Student: Which surface does the binder cover on this membrane-binding protein from Flavobacteriia?

Tutor: It covers a face of strands rich in aromatic side chains, along with neighboring loops that carry several charged residues.

Student: The target sequence is: MKALMTICGLLFLSFGFAQEVKPTAEEIAPDTYRVKYYHDNGKVMHEGNYVDGKSNGLWKSYDENGGLIAEGSFKDGKKAGLWNFYKGNEVSSVSYEDNTIAEVKKFYTNNLAVK

The binder, a nanobody numbered sequentially along its chain, starts as: QVQLQESGGGLVQPGGSLRLSCAASGFYTDYYFMYWVRQAPEKGLEWVSTIEPLVGKTYYADSVKGRFTVSRDNAKNTLYLQMNSLKPEDAAQYYCAKDGFGGAVIGGAYRGQGTQVTVSS

Structure prediction before any mutation:
Amino acid sequence: MKALMTICGLLFLSFGFAQEVKPTAEEIAPDTYRVKYYHDNGKVMHEGNYVDGKSNGLWKSYDENGGLIAEGSFKDGKKAGLWNFYKGNEVSSVSYEDNTIAEVKKFYTNNLAVK
Amino acid sequence: QVQLQESGGGLVQPGGSLRLSCAASGFYTDYYFMYWVRQAPEKGLEWVSTIEPLVGKTYYADSVKGRFTVSRDNAKNTLYLQMNSLKPEDAAQYYCAKDGFGGAVIGGAYRGQGTQVTVSS
């Protein structure tokens, strides 16, 4: 249908800022939801769980190509334990206690030098 | 693109009521932690209320508990703050805010331009 393609083309030109791809939520246990947030291209941007309305357990974030850019855990809605942030070959590791940064370390994956 | 627009502020007498609105675009409000915060002249930013994603549990600062109610209308992608029994201490610029995801600021927090609430006799 030519009209449908033309309408879609005009709608793209009319919108400067697109609405996000709708996140998904699946109840996997009582008061426990597995959620995924998506990039505009449909690939997962963030994923993790909400337990009793709060972030809990492992959460991961990815770039538009599916490359891991961040991961870490929440406890009772607060960042806890080791979080890793990836930028190119650089890894920034942040240790959290109750949402408070306790320690920051940096590593490089191409020539890993454990210190 | 995340956009937030607060409205509904104004001048009200002590004991009066106002309902603030926060129209959101670029994201689905029921999938993020959403906040109301306020700032009085020459004071820091003060947390007022939180609504959690999905189920939508609500939390309030002690100073507003029992008087203010946060809610959202998912069909309109809009957050509300119902303010009852207003006091002079409630006079401030009110902002709604979006967390990045998961209750942690990854990718930045967003807020709108705010709406002014003035309480005077």

How are its variants judged?

Tutor: All structures and binding changes here are computed, not measured. Each variant is compared with the baseline, the best design up to that point.

Student: What happens with Y28T and L54I in the binder?

Tutor: Predicted affinity falls sharply. In CDR1, Y28 lies against target Q19, E20, K22 and P23, with a backbone hydrogen bond to E20. In CDR2, L54 meets target A25, Y33 and Y50. The variant cannot be placed reliably, so its new contacts are unknown.

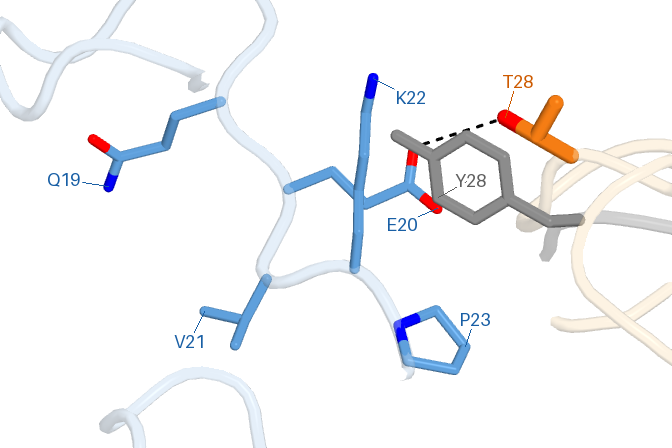
Binder Y28T beside target Q19, E20, K22 and P23, with the old side chain gray, the new one orange and target residues blue. Dashes in these pictures mark polar contacts in a single prediction; a bond that most other predictions lack is treated as absent in the text.

Student: And Y28T paired with Y31F?

Tutor: This scores far below the baseline. Binder Y31, also in CDR1, rests against target P23, T24, A25 and Y37. Phenylalanine keeps its ring but drops the hydroxyl, while threonine removes the ring at 28. Lost loop packing is a plausible cause, though there is no dependable pose to confirm it.

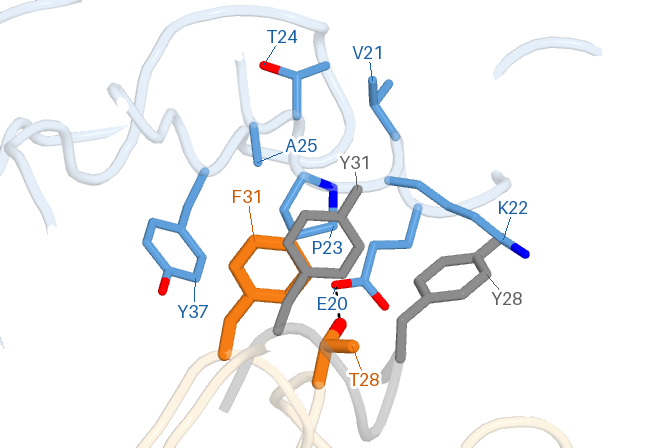
Binder Y31F and Y28T with target E20 through A25 and Y37.

Student: What about P53D with I106L?

Tutor: The pair is predicted to diminish binding greatly. Binder P53 touches target Y50, and I106 in CDR3 touches target K79. The new arrangement is uncertain, but trading a rigid, nonpolar proline for a charge beside an aromatic ring could be costly.

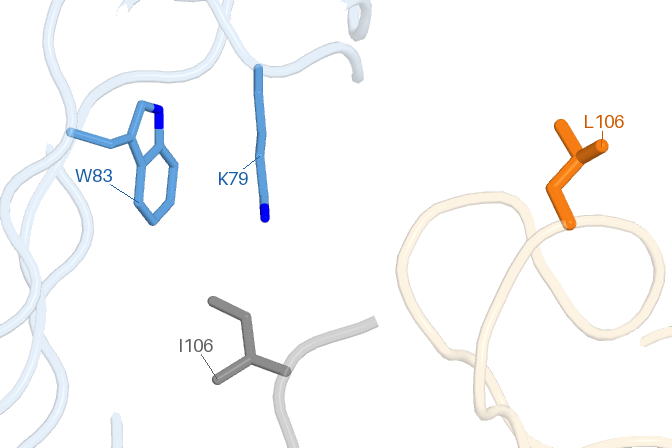
Binder I106L, overlaid on the baseline pose, near target K79 and W83.

Student: How do Y28N and Y31F fare?

Tutor: They score below the baseline. Asparagine is small and polar, and probably cannot cover the target loop from Q19 to P23 as tyrosine does. The drop is milder than with Y28T and Y31F, but neither variant has a trustworthy pose to explain the difference.

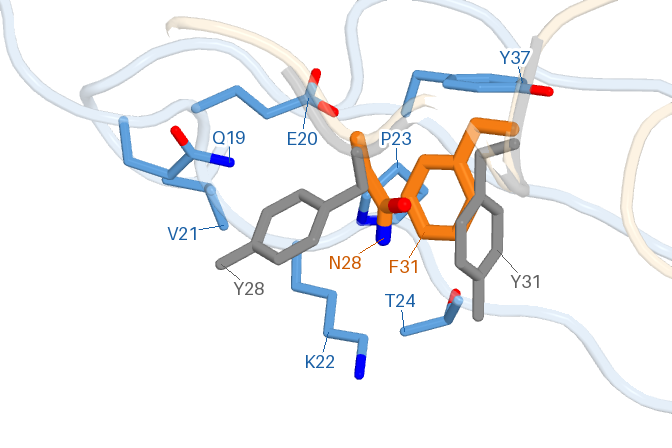
Binder Y31F and Y28N, overlaid on the baseline pose, with target Q19 through T24 and Y37.

Student: What do F33W and F101P do?

Tutor: Predicted affinity is about unchanged, so the baseline stays. Binder F33 grazes target Y50, G53 and S55, whereas tryptophan grazes only G53. Binder F101 contacts target H46 and W59, and as the pose shifts, proline meets H46 and Y37. One patch of packing may substitute for another.

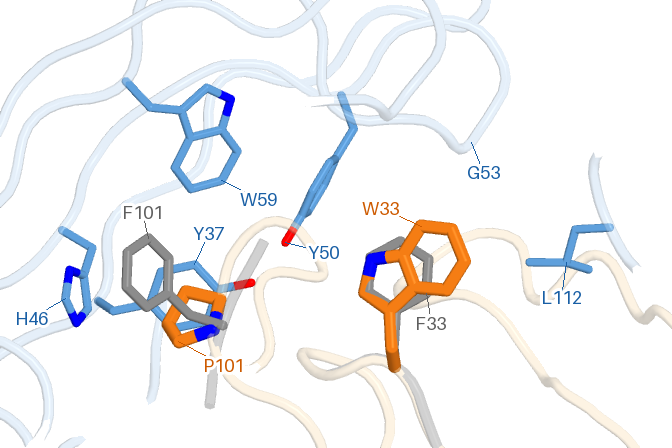
Binder F101P and F33W near target Y37, H46, Y50, G53 and W59, with the old binder overlaid on the new pose.

Student: And Y28K with G102A?

Tutor: That is computed to be highly unfavorable, and the binder's placement becomes unclear. Lysine takes away the ring lying along the target loop. Binder G102 makes backbone hydrogen bonds to target Y50 and S55, a geometry that even an added methyl might disturb. Either mutation could be responsible.

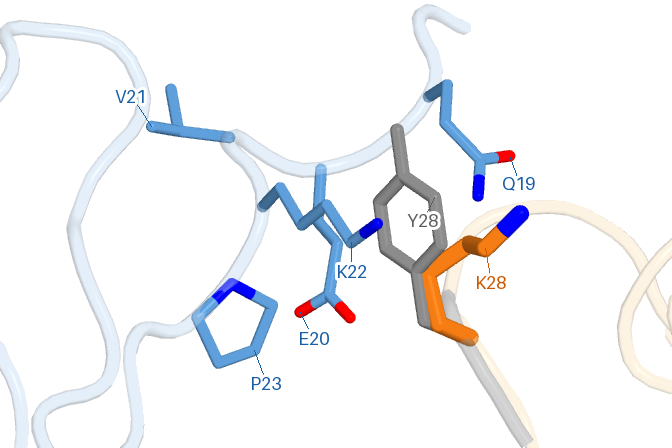
Binder Y28K, overlaid on the baseline pose, beside target Q19 through P23.

Student: What follows from L54I and V105N?

Tutor: Predicted affinity rises, and this variant becomes the baseline. Where binder L54 reaches target A25, Y33 and Y50, isoleucine keeps only Y33. Binder position 105 has no steady target contact before or after, and binder Y31 loses its packing against target Y37. These contacts do not explain the gain, and neither mutation can take sole credit.

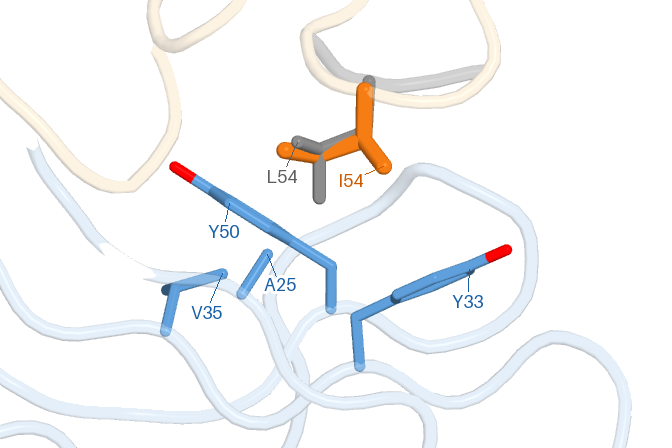
Binder L54I among target A25, Y33, V35 and Y50.

Student: From there, what about P53L and I54L?

Tutor: They are expected to reduce affinity substantially. The baseline sets P53 against target Y50 and I54 against target Y33, while the variant has no reliable placement. Leucine at 54 is already compatible with the starting interface, so suspicion falls on losing the proline, which may shape CDR2.

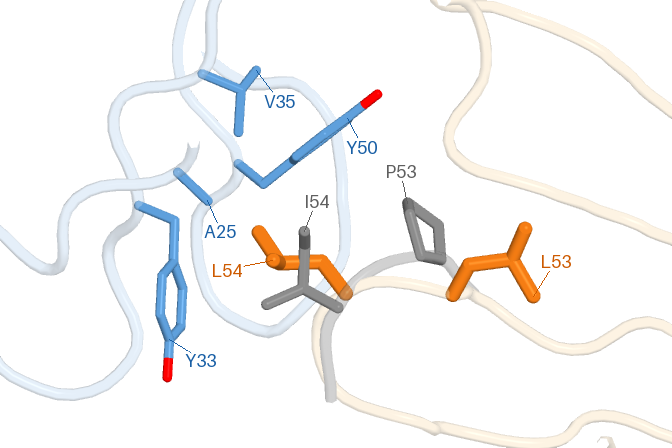
Binder I54L and P53L, overlaid on the baseline pose, with target A25, Y33, V35 and Y50.

Student: How does V55Y with G102K compare?

Tutor: It scores far below the baseline, with its contacts unresolved. Binder V55 leans on target Y33, and binder G102 supplies those backbone bonds to target Y50 and S55. Both replacements are much larger, so crowding at either site is possible.

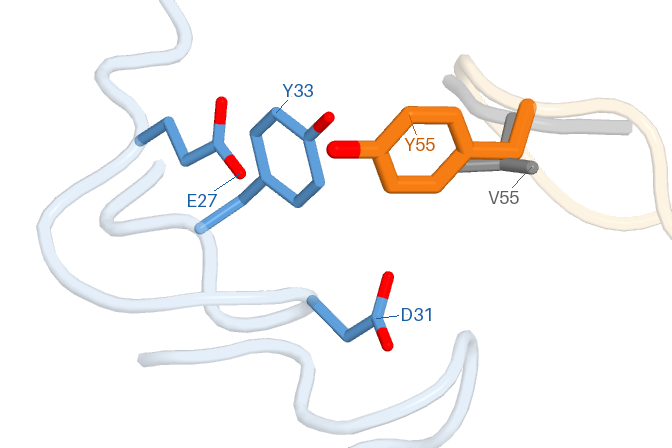
Binder V55Y, overlaid on the baseline pose, near target E27, D31 and Y33.

Student: And Y31N with Y59R?

Tutor: Predicted affinity falls steeply. In this baseline, Y31 covers target K22, P23 and T24 and has a backbone hydrogen bond to target Y37. Binder Y59 hydrogen bonds to target K54. No clear pose emerges, but asparagine offers less packing surface, and arginine could put positive charge beside that lysine.

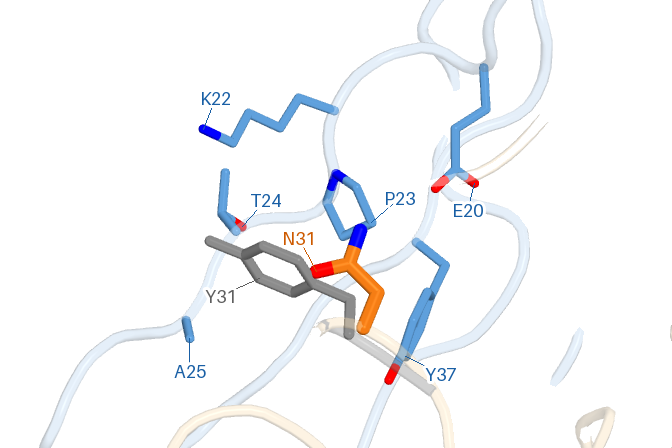
Binder Y31N, overlaid on the baseline pose, with target K22, P23, T24 and Y37.

Student: What if the mutations are Y31D and Y32R?

Tutor: Together they are computed to be strongly unfavorable. Binder Y32 hydrogen bonds to target E20 and nestles against E20 and Y37. Arginine could in principle pair with that glutamate, but no credible pose supports this. Replacing neighboring rings with charges probably strips away much of CDR1's packing.

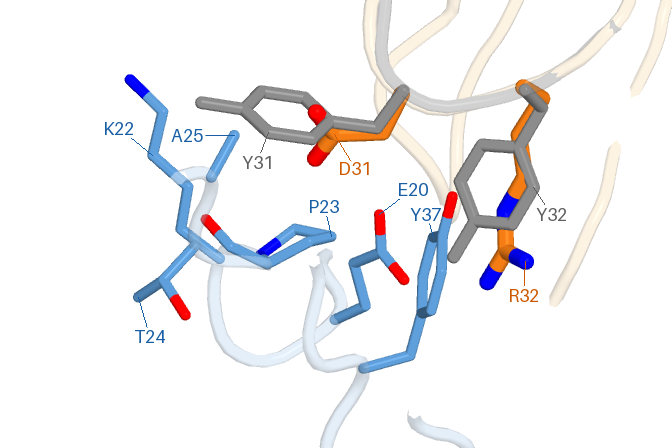
Binder Y31D and Y32R, overlaid on the baseline pose, near target E20, K22, P23, T24 and Y37.

Student: What about G26W and I54L?

Tutor: The variant scores about level with the baseline and is not carried forward. Binder G26 only brushes target A18, Q19 and E20. Tryptophan lies against target F17, A18 and Q19, and its backbone hydrogen bonds to that of E20. Leucine at 54 regains target A25 and Y50. More contact, then, need not mean better predicted binding.

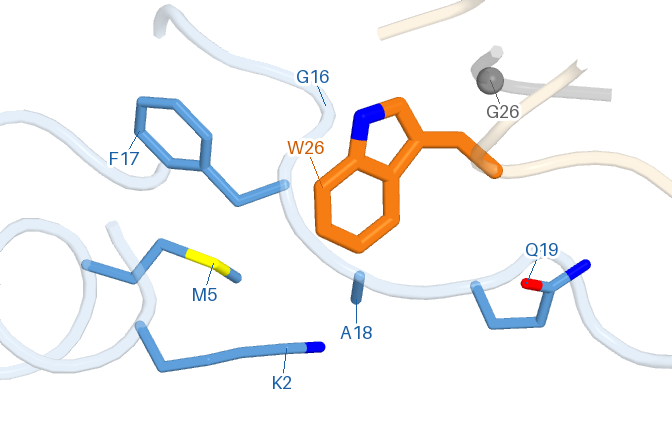
Binder G26W near target F17, A18 and Q19.

Student: How do Y28T and F101L turn out?

Tutor: They are predicted to diminish binding severely. Baseline Y28 contacts target Q19, E20 and K22, while binder F101 sits among target Y37, H46 and W59. The new contacts cannot be assigned. Every variant containing Y28T fares badly, which implicates it, although it never appears alone.

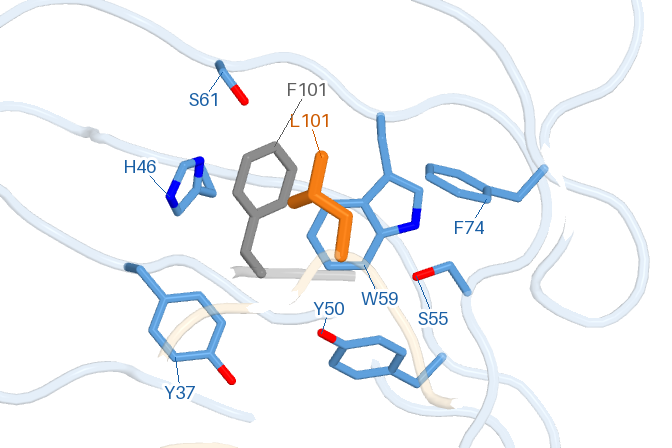
Binder F101L among target Y37, H46, W59 and F74.

Student: And Y28W with G103K?

Tutor: Predicted affinity falls a long way, leaving no well-defined pose. Tryptophan keeps an aromatic ring at 28 but is bulkier than tyrosine. Binder G103 skims target S55 and G77, where a long, charged side chain may not fit. With both changed, we cannot tell whether another aromatic would serve at 28.

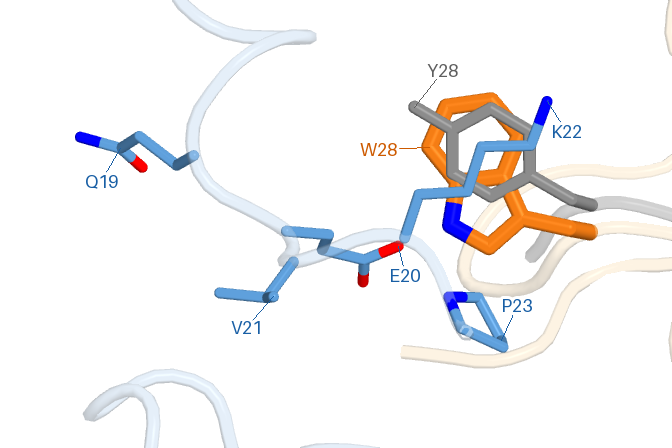
Binder Y28W beside target Q19 through P23.

Student: What do V55F and N105E give?

Tutor: A large reduction in affinity is expected. Binder V55 touches target Y33, whereas binder N105 has no lasting partner on the target. A rigid ring at 55 might crowd the site, or the new charge might alter CDR3, but the modelled complex is too uncertain to say.

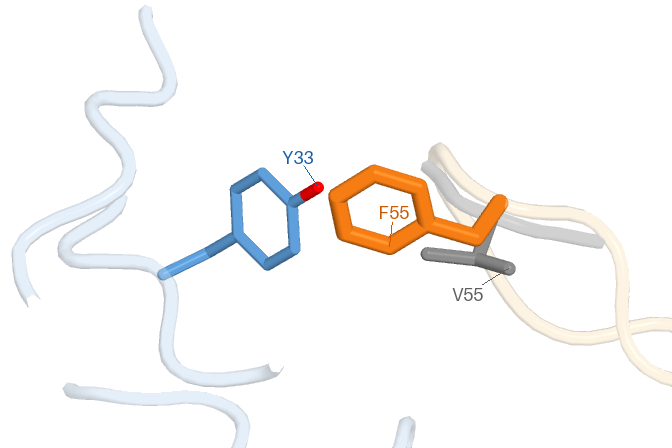
Binder V55F, overlaid on the baseline pose, next to target Y33.

Student: What about E52R with G102D?

Tutor: This variant scores below the baseline. Binder E52 touches target G53 and forms a salt bridge with target K54. The variant adopts a different pose, in which arginine instead contacts and hydrogen bonds to target Y33. Aspartate at 102 loses glycine's backbone bonds to target Y50 and S55 and finds no steady replacement. The new contacts apparently fail to repay those losses.

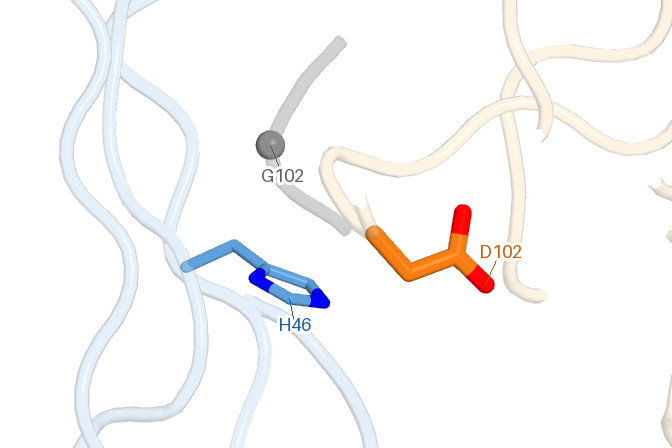
Binder G102D with target H46, the old binder overlaid on the new pose.

Student: And V55K with G100P?

Tutor: These are predicted to boost binding greatly, and the variant becomes the baseline. Lysine keeps valine's contact with target Y33 and adds a salt bridge to target D31, as suits a flexible hydrocarbon chain with a charged tip. Binder G100 has no steady contact, but proline meets target Y37 and makes a backbone hydrogen bond to target Y50, perhaps also stiffening CDR3.

Nearby, binder I54 gains target A25 and Y50. Binder F101 gives up target Y37 and takes over from binder G102 in making a backbone bond to target S55. Both mutations add contacts, so their shares of the gain cannot be separated.

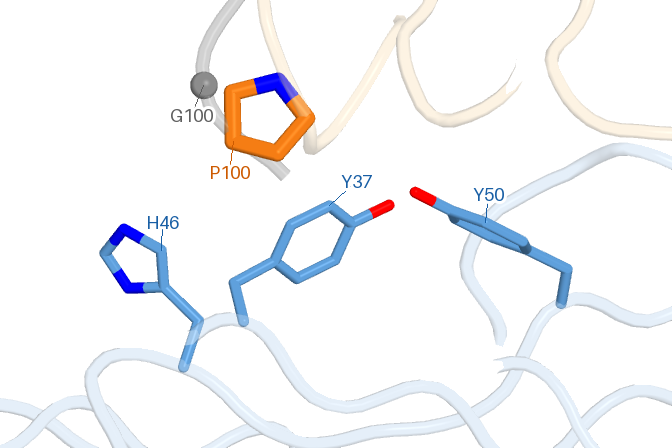
Binder G100P near target Y37, H46 and Y50, with the old binder overlaid on the new pose.

Student: Which design is best overall?

Tutor: The one carrying L54I, V55K, G100P and V105N, which scores far above the start and has a confidently predicted interface. Its sequence is: QVQLQESGGGLVQPGGSLRLSCAASGFYTDYYFMYWVRQAPEKGLEWVSTIEPIKGKTYYADSVKGRFTVSRDNAKNTLYLQMNSLKPEDAAQYYCAKDPFGGANIGGAYRGQGTQVTVSS

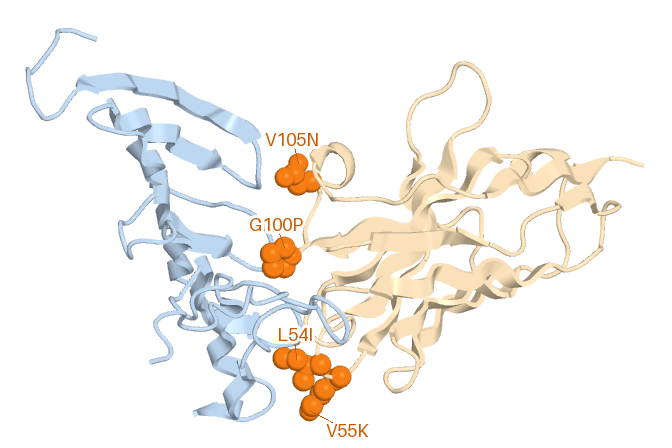
The whole final complex, with the target pale blue, the binder pale orange and side chains that differ from the start as orange spheres.

Student: So what does this target want from a binder?

Tutor: The predictions favor tyrosines at binder 28, 31 and 32, covering target Q19, E20, K22 through T24 and Y37, supported by backbone hydrogen bonds from binder G26. In CDR2 they favor proline at 53 against target Y50, isoleucine or leucine at 54 among target A25, Y33 and Y50, and lysine at 55 reaching along target Y33 to D31. Binder E52 and Y59 stay beside target G53 and K54. In CDR3, the favored combination is proline at 100 against target Y37 and phenylalanine at 101 against target H46, W59 and F74, though proline at 101 is tolerated in one pairing.

They disfavor variants that replace those CDR1 tyrosines or P53, put an aromatic ring at 55, reverse the charge at 52, or add side chains to binder G102 or G103. Because the mutations all come in pairs, each of these preferences is an inference, firmest where several variants agree.